# Designing a nanobody against a bacterial DUF4399 protein

The target is a bacterial protein containing a DUF4399 domain. Its binding site spans several strands and their neighboring loops, mixing nonpolar and charged side chains.

Target sequence: MAACSGEPAARAVILQPADGDTLGTEVRVVLGAEGVEVVAADGQRVAGRGHHHLFIDTDPTPPGAPIPAGVPGIVHLGTGVGEWTASGLAPGEHRIIAVLAYGDHTPMEGVATDTVRVVVR

Starting nanobody: QVQLVESGGGLVQSGDSLRLSCTASGRFSSNFPNGWYRQAPGKRRELVADILVDGSTIYADSVKGRFTISRDNTKDTVYLQMNSLKPEDTAVYYCNAIDVVDQDVYWGKGTQVTVSS

Folding the sequences together gives this model.
Amino acid sequence: MAACSGEPAARAVILQPADGDTLGTEVRVVLGAEGVEVVAADGQRVAGRGHHHLFIDTDPTPPGAPIPAGVPGIVHLGTGVGEWTASGLAPGEHRIIAVLAYGDHTPMEGVATDTVRVVVR
Amino acid sequence: QVQLVESGGGLVQSGDSLRLSCTASGRFSSNFPNGWYRQAPGKRRELVADILVDGSTIYADSVKGRFTISRDNTKDTVYLQMNSLKPEDTAVYYCNAIDVVDQDVYWGKGTQVTVSS
């Protein structure tokens, strides 16, 4: 199905940082969600419930497969928190992508991702 | 709606101190941290200081040791104490607030800080 009409009712949101901001070496990420209840990961696929993941300088896992654990640049926020602070990002440009996933860590289909690009100094 | 009002900016000499205040009014979720940013003409907006919900702080390297962010939740106010000011600190300073419940980010209108040699 190629459903490109009408907006998704649901999406991941990066509330901080803003696209284009210059940041220090500690990068605080604040996340929201529209149309998704953010809950701790419980191994289940429940419509409308998920938790946050971040992809830093790497492409998001496509829907249909679980997001891998233990990979540099991939952050699991499995307790259902919406805030995370990166330390140790190299100076320069970075891309941060927020993805909502089901309790089994599979990206939620039909839920839009969000992307910001920032400069670390 | 949340409104943020900055105050305390002005023209000072190198080496002086200023204290900026940012007071929130209207409905505001207290579970979000507040931050200070600055923007000089022709430059990107730069994070100056951020204060997390647990009270821990993040600073730009250029201001560490000179600037201190603090928060008074009883007054819905965030402060930026700026010591040992330099001409490079000249900018419009903005505070922000984040409301995760409403998915909103609020910005003040800014206060000008000008540091002369």

Every structure and outcome here is a prediction, with no binding experiment behind it. Residues are numbered sequentially along each chain, without an antibody numbering scheme.

In the starting model, the binder's framework residues Arg44 to Leu47 run along the target loop from Gly20 to Leu23. Two of its binding loops, CDR1 and CDR2, meet target Arg28, while CDR3 covers target Leu15. Each trial makes swaps in the best binder so far, called the working design.

## The loops around target Arg28 and Leu15

Binder Leu52 rests against target Arg28, Val53 grazes target Glu83, and Gln103 touches target Gly32 while hydrogen bonding to the backbone of target Ala33. Say we engineer Leu52Arg, Val53Tyr and Gln103Met into the binder: gain, loss or no real change in binding?

A large predicted loss. The variant has no reliable placement on the target. The new arginine may repel target Arg28, and methionine cannot replace glutamine's side-chain hydrogen bonding, but the effects cannot be separated.

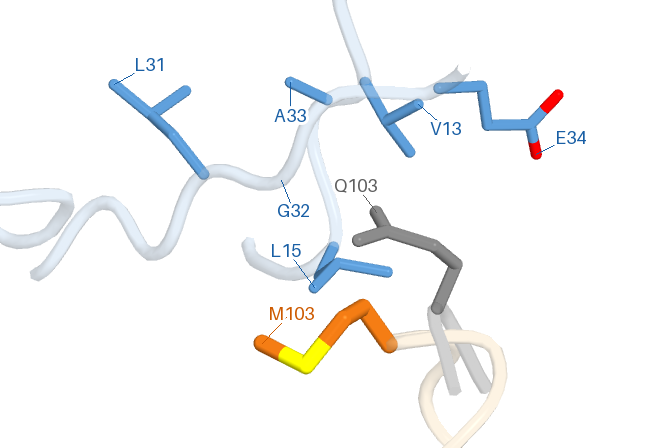
Gln103Met is overlaid on the earlier pose near target Val13, Leu15, Gly32 and Ala33, with the old side chain gray, the new one orange and target residues blue. In every panel, a dashed line is a polar contact in that particular model; the description keeps to bonds found in a majority of the models.

Binder Ser30 makes no lasting contact, and Val53 only brushes target Glu83. Is Ser30Asn with Val53Pro deleterious to binding?

Yes, severely so in the prediction, which finds no dependable arrangement of the pair. Such sparse original contacts do not explain the loss.

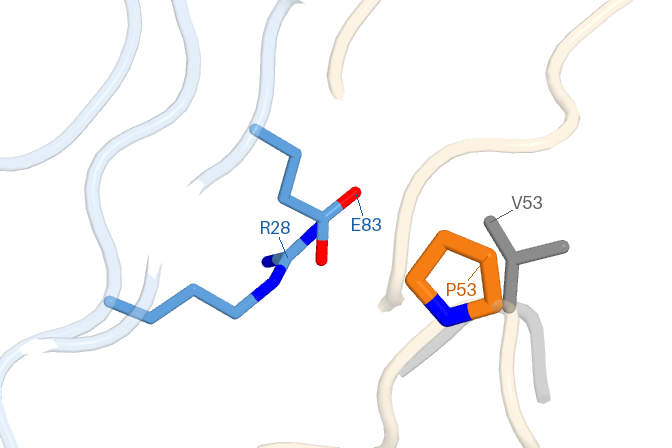
Val53Pro is superimposed on the earlier pose beside target Arg28 and Glu83.

Binder Pro33 lies against target Arg28, while Asp104 just reaches target Leu15. Do Pro33Leu and Asp104Thr leave the target bound more firmly than the working design does?

No, far less firmly, according to the model, and the new contacts are uncertain. The swaps remove a backbone constraint and a negative charge, and either change could matter.

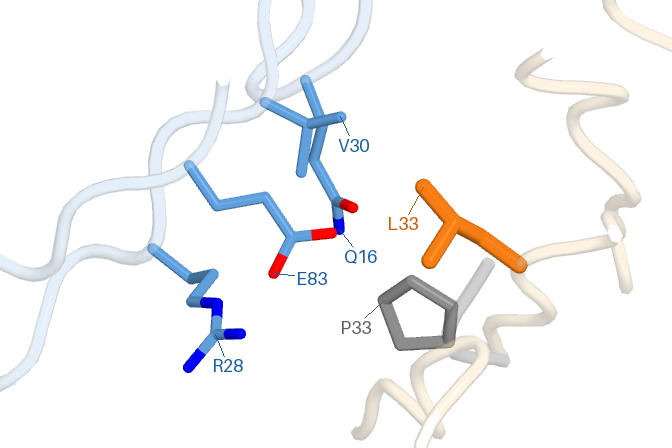
Pro33Leu appears with target Gln16, Arg28, Val30 and Glu83.

How would Asp104Lys alone, reversing the charge of a binder residue that grazes target Leu15, change the interaction?

It is predicted to weaken it greatly, leaving no trustworthy binding geometry. That faint contact offers no clear reason why lysine fares so poorly in this sequence.

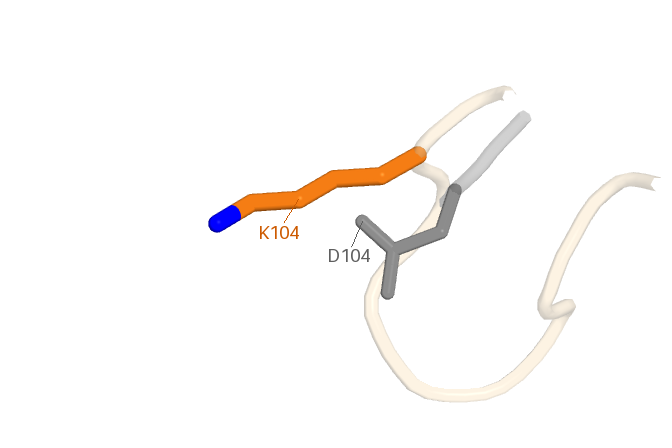
Asp104Lys is overlaid on the earlier pose, with no target residue close enough to draw.

Binder Pro33 meets target Arg28, and Ile98 nestles against target Leu15, Gln16 and Val30. Does a variant with Pro33Tyr and Ile98Val bind less well than the working design?

Yes, it is expected to bind much less well, and its position is unresolved. Tyrosine adds an aromatic ring and valine removes a carbon, but neither can be blamed individually.

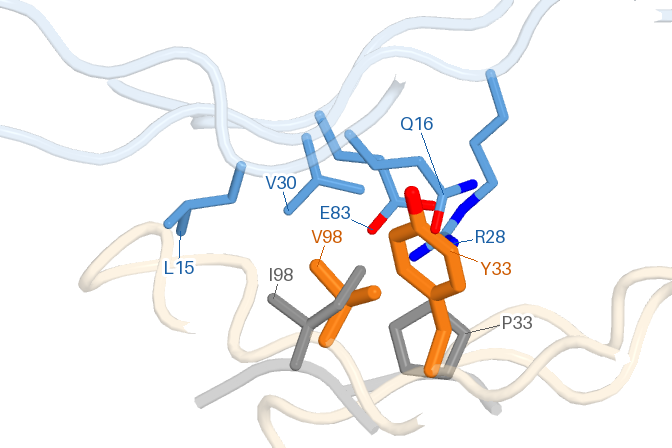
Pro33Tyr and Ile98Val are placed on the earlier pose near target Leu15, Gln16, Arg28, Val30 and Glu83.

## CDR2 and the surface around target Gln16 and Arg28

Binder Asp50 forms a salt bridge with target Arg28 and a hydrogen bond with target Gln16. Binder Ile98 contacts target Leu15, Gln16 and Val30, while its neighbor Asp99 has no steady partner. Suppose we introduce Asp50Tyr, Ile98Arg and Asp99Asn: gain, loss or no real change?

A large computed loss, with no credible complex. Plausible causes include removing the salt bridge and bringing a charged side chain onto a largely nonpolar patch.

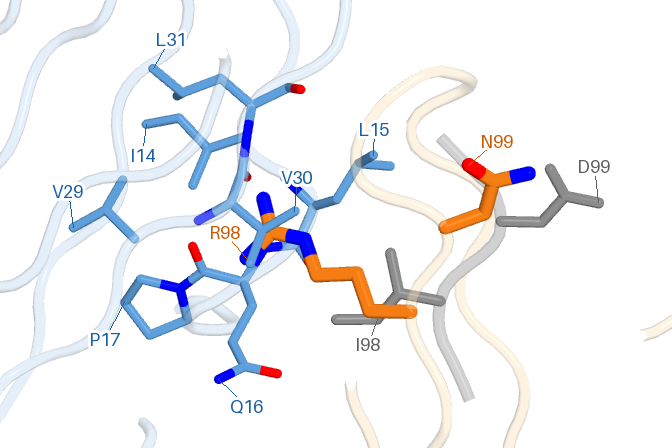
Ile98Arg and Asp99Asn are overlaid on the earlier pose near target Leu15, Gln16 and Val30.

Binder Leu52 leans on target Arg28, and Ile98 covers the patch around target Leu15. Is Leu52Trp with Ile98Val deleterious?

Yes, predicted binding is far worse, and the binder cannot be placed with confidence. Tryptophan may be too bulky beside target Arg28, although it is not tested alone.

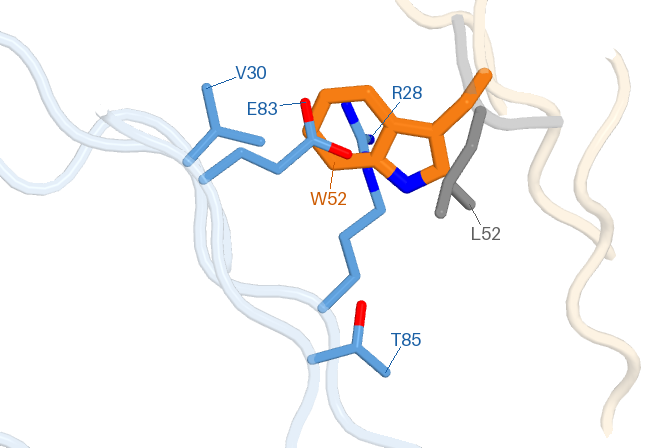
Leu52Trp is set onto the earlier pose among target Arg28, Val30, Glu83 and Thr85.

Binder Ile58 lies across target Glu26 and Arg28. Binder Pro33 also touches that arginine, and Val53 skims target Glu83. Do Pro33Ser, Val53Leu and Ile58Glu leave the target held more firmly?

No, the modelled hold is much weaker, with no settled orientation. The new glutamate might repel target Glu26, though the other swaps could contribute.

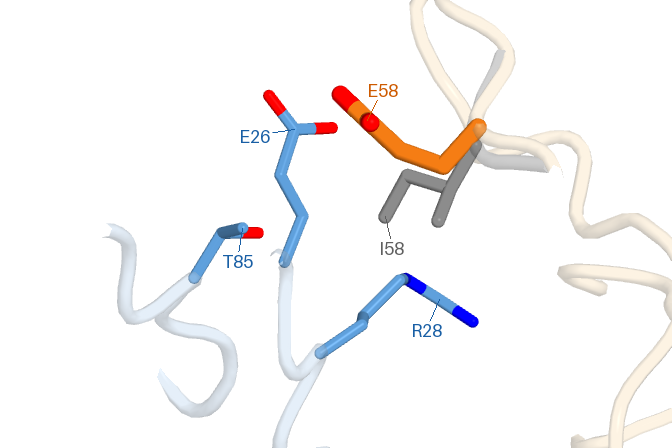
Ile58Glu is superimposed on the earlier pose beside target Glu26, Arg28 and Thr85.

Binder Asp50, Leu52 and Ile58 all contact target Arg28, with the aspartate balancing its charge. How would Asp50Tyr, Leu52Val and Ile58Tyr change the interaction?

They would weaken it sharply, the prediction says, and no reliable contacts emerge. The salt bridge is no longer possible, and the added rings may crowd the arginine.

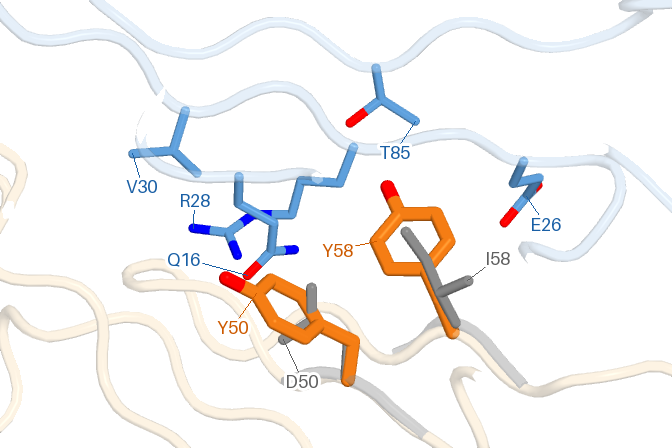
Ile58Tyr and Asp50Tyr are overlaid on the earlier pose near target Gln16, Glu26 and Arg28.

Binder Asp50 bonds to both Gln16 and Arg28 of the target. Does the Asp50Trp variant bind less well than the working design?

Yes, far less well in the model, which yields no convincing placement. This lone swap isolates the position, although lost charge and added bulk are both possible causes. The starting nanobody remains the working design.

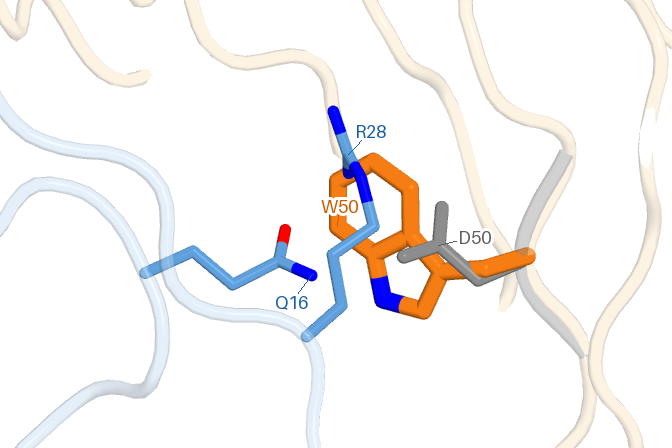
Asp50Trp is placed on the earlier pose beside target Gln16 and Arg28.

## CDR3 and the patch around target Leu15

Binder Ser29 has no stable contact, while Gln103 touches target Gly32 and hydrogen bonds to the backbone of target Ala33. Say we make Ser29Thr and Gln103Ala: gain, loss or no real change?

A predicted gain, and both swaps enter the working design. Binder Ala103 gives up the old contacts and settles against target Val13, while Thr29 still has no steady partner. A small nonpolar side chain may suit that valine, though a contribution from the threonine cannot be excluded.

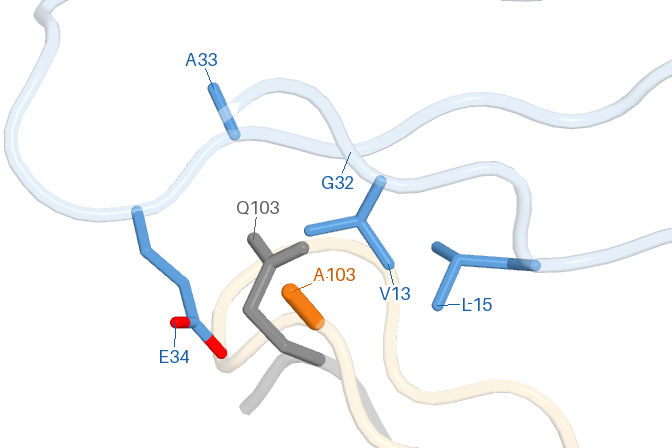
Gln103Ala appears with target Val13, Leu15, Gly32, Ala33 and Glu34.

Binder Ala103 now touches target Val13, Ile98 still covers the target's Leu15 patch, and Asp50 keeps its bonds to target Gln16 and Arg28. Are Asp50Ser, Ile98Val and Ala103Asp together deleterious?

Yes, computed binding falls steeply, and the geometry becomes uncertain. Likely reasons are that serine cannot form the salt bridge and that aspartate puts a charge beside nonpolar target Val13.

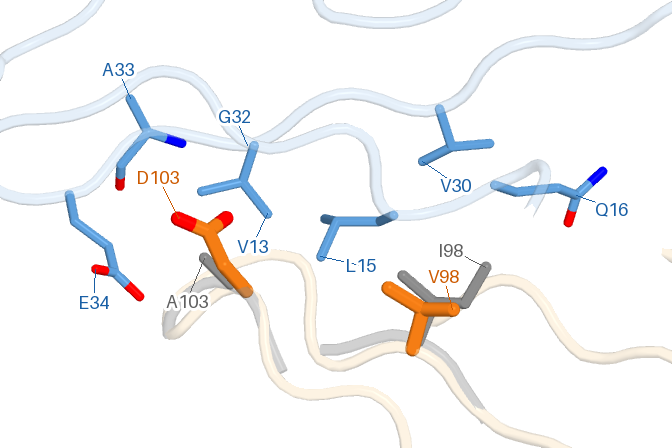
Ala103Asp and Ile98Val are overlaid on the earlier pose near target Val13, Leu15, Gln16 and Val30.

Binder Val105 sits against target Leu15, and Asp50 pairs with target Gln16 and Arg28. Do Asp50Gln and Val105Glu leave the target bound more firmly?

No, much less firmly by prediction, with no dependable bound structure. Both swaps may be mismatched: glutamine removes the charge facing an arginine, while glutamate adds one facing a leucine.

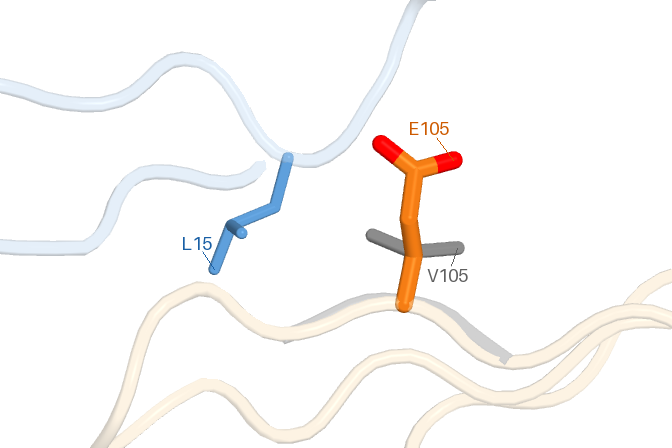
Val105Glu is superimposed on the earlier pose next to target Leu15.

Binder Asp104 still only brushes target Leu15. How would Asp104Lys change the interaction now that the working design carries Thr29 and Ala103?

It is predicted to strengthen it, and the swap is kept. Binder Lys104 touches target Leu15 just as lightly, so contacts do not explain the gain. The same swap fares far worse in the starting nanobody, showing that its computed effect depends on the rest of the sequence.

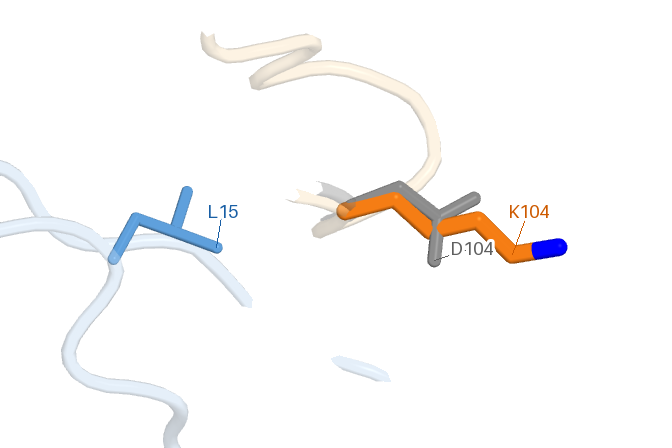
Asp104Lys appears beside target Leu15.

## The loops facing target Val30 and Glu83

In the working design, Pro33 grazes target Glu83 and Leu52 rests on target Arg28. Does a variant with Pro33Tyr and Leu52Ser bind less well?

No, it is predicted to bind better, and both swaps carry forward. Binder Tyr33 lies against target Arg28, Val30 and Glu83 and hydrogen bonds to that glutamate, while Ser52 only skims target Arg28 and Glu83. Elsewhere, binder Asp50 regains close packing with target Arg28 and binder Val100 with target Leu15, but Ile98 loses target Val30.

The small serine may leave room for tyrosine. That would fit the earlier loss with Tyr33 alongside Leu52, although those designs also differ elsewhere.

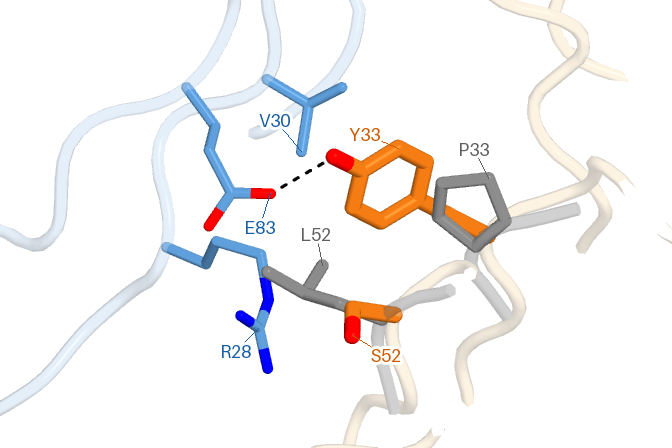
Pro33Tyr and Leu52Ser appear with target Arg28, Val30 and Glu83.

Binder Ser52 lightly touches target Arg28 and Glu83, and binder Ser56 hydrogen bonds to that arginine through both backbone and side chain. Suppose we add Ser52Asn and Ser56Asp: gain, loss or no real change?

No real change in predicted binding, so the working design keeps its serines. Binder Asn52 presses against target Arg28 and hydrogen bonds to target Glu83, but Asp56 retains only the backbone bond and forms no salt bridge. The gained and lost contacts may cancel.

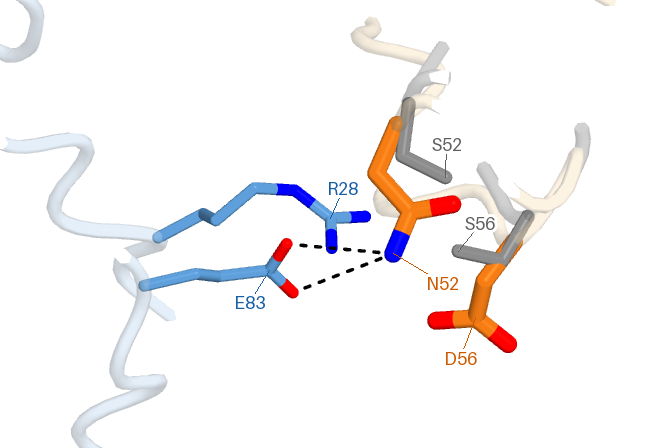
Ser52Asn and Ser56Asp appear beside target Arg28 and Glu83.

Binder Val53 and Asp102 have no steady contacts at this point, while Ile98 meets target Leu15 and Gln16. Is the combination of Val53Pro, Ile98Val and Asp102Arg deleterious?

No, it is predicted to be advantageous, and all three swaps are kept. Binder Pro53 and Arg102 find no lasting partners, Val98 touches only target Leu15, and Ala103 loses target Val13. These contacts do not explain the gain, which might reflect loop shape or overall charge. Val53Pro and Ile98Val both appear in earlier losses, so a poor combination need not rule out its members.

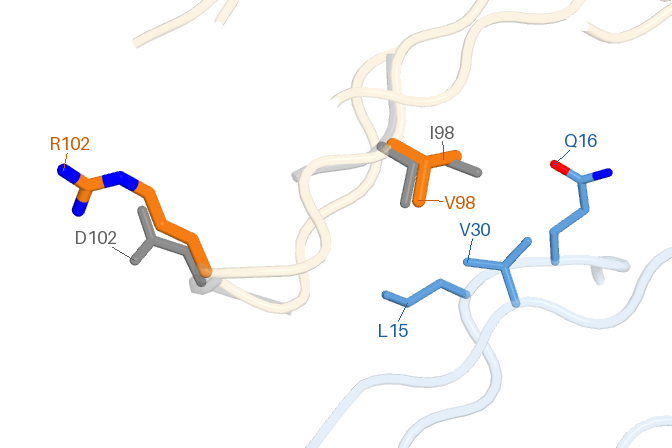
Ile98Val and Asp102Arg appear with target Leu15, Gln16 and Val30.

## The interface as a whole

The best design carries Ser29Thr, Pro33Tyr, Leu52Ser, Val53Pro, Ile98Val, Asp102Arg, Gln103Ala and Asp104Lys. It is predicted to bind far better than the starting nanobody, with a confidently modelled interface.

Final nanobody: QVQLVESGGGLVQSGDSLRLSCTASGRFTSNFYNGWYRQAPGKRRELVADISPDGSTIYADSVKGRFTISRDNTKDTVYLQMNSLKPEDTAVYYCNAVDVVRAKVYWGKGTQVTVSS

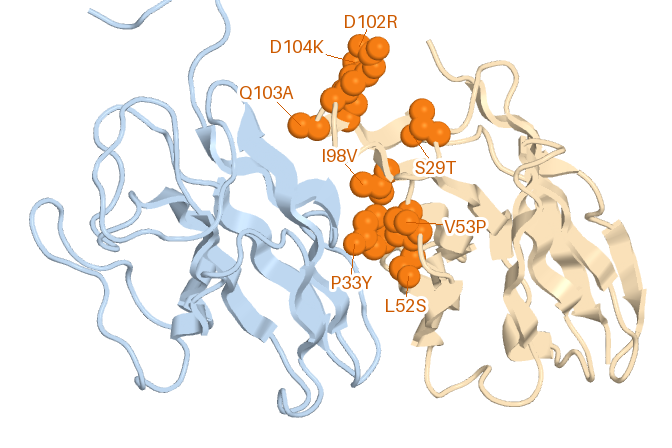
The final complex shows the target in pale blue, the binder in pale orange and side chains that differ from the start as orange spheres.

The predictions favor a binder that surrounds target Arg28. A short acidic side chain, binder Asp50, pairs with it and also bonds to target Gln16. Binder Ser56 supplies hydrogen bonds, and Ile58 provides nonpolar packing. Aromatic Tyr33, accompanied by a small polar residue at binder position 52, extends the interface to target Val30 and Glu83.

Against target Leu15, the favored design places the nonpolar Val98 and Val105. Its framework pairs the backbones of Arg45 and Leu47 with target Thr22, while Arg45 forms a salt bridge with target Asp21, Arg44 bonds to the backbone of target Gly20, and Asp61 bonds to target Thr25. No trial tests those framework residues.

The predictions argue most clearly against replacing binder Asp50, since every variant lacking it fares far worse. More tentatively, because these swaps never come alone, they disfavor arginine or tryptophan at binder position 52 and the charged replacements tried at 58, 98, 103 and 105. Swaps at the fringe, such as Asp104Lys, are best judged in the sequence that will carry them.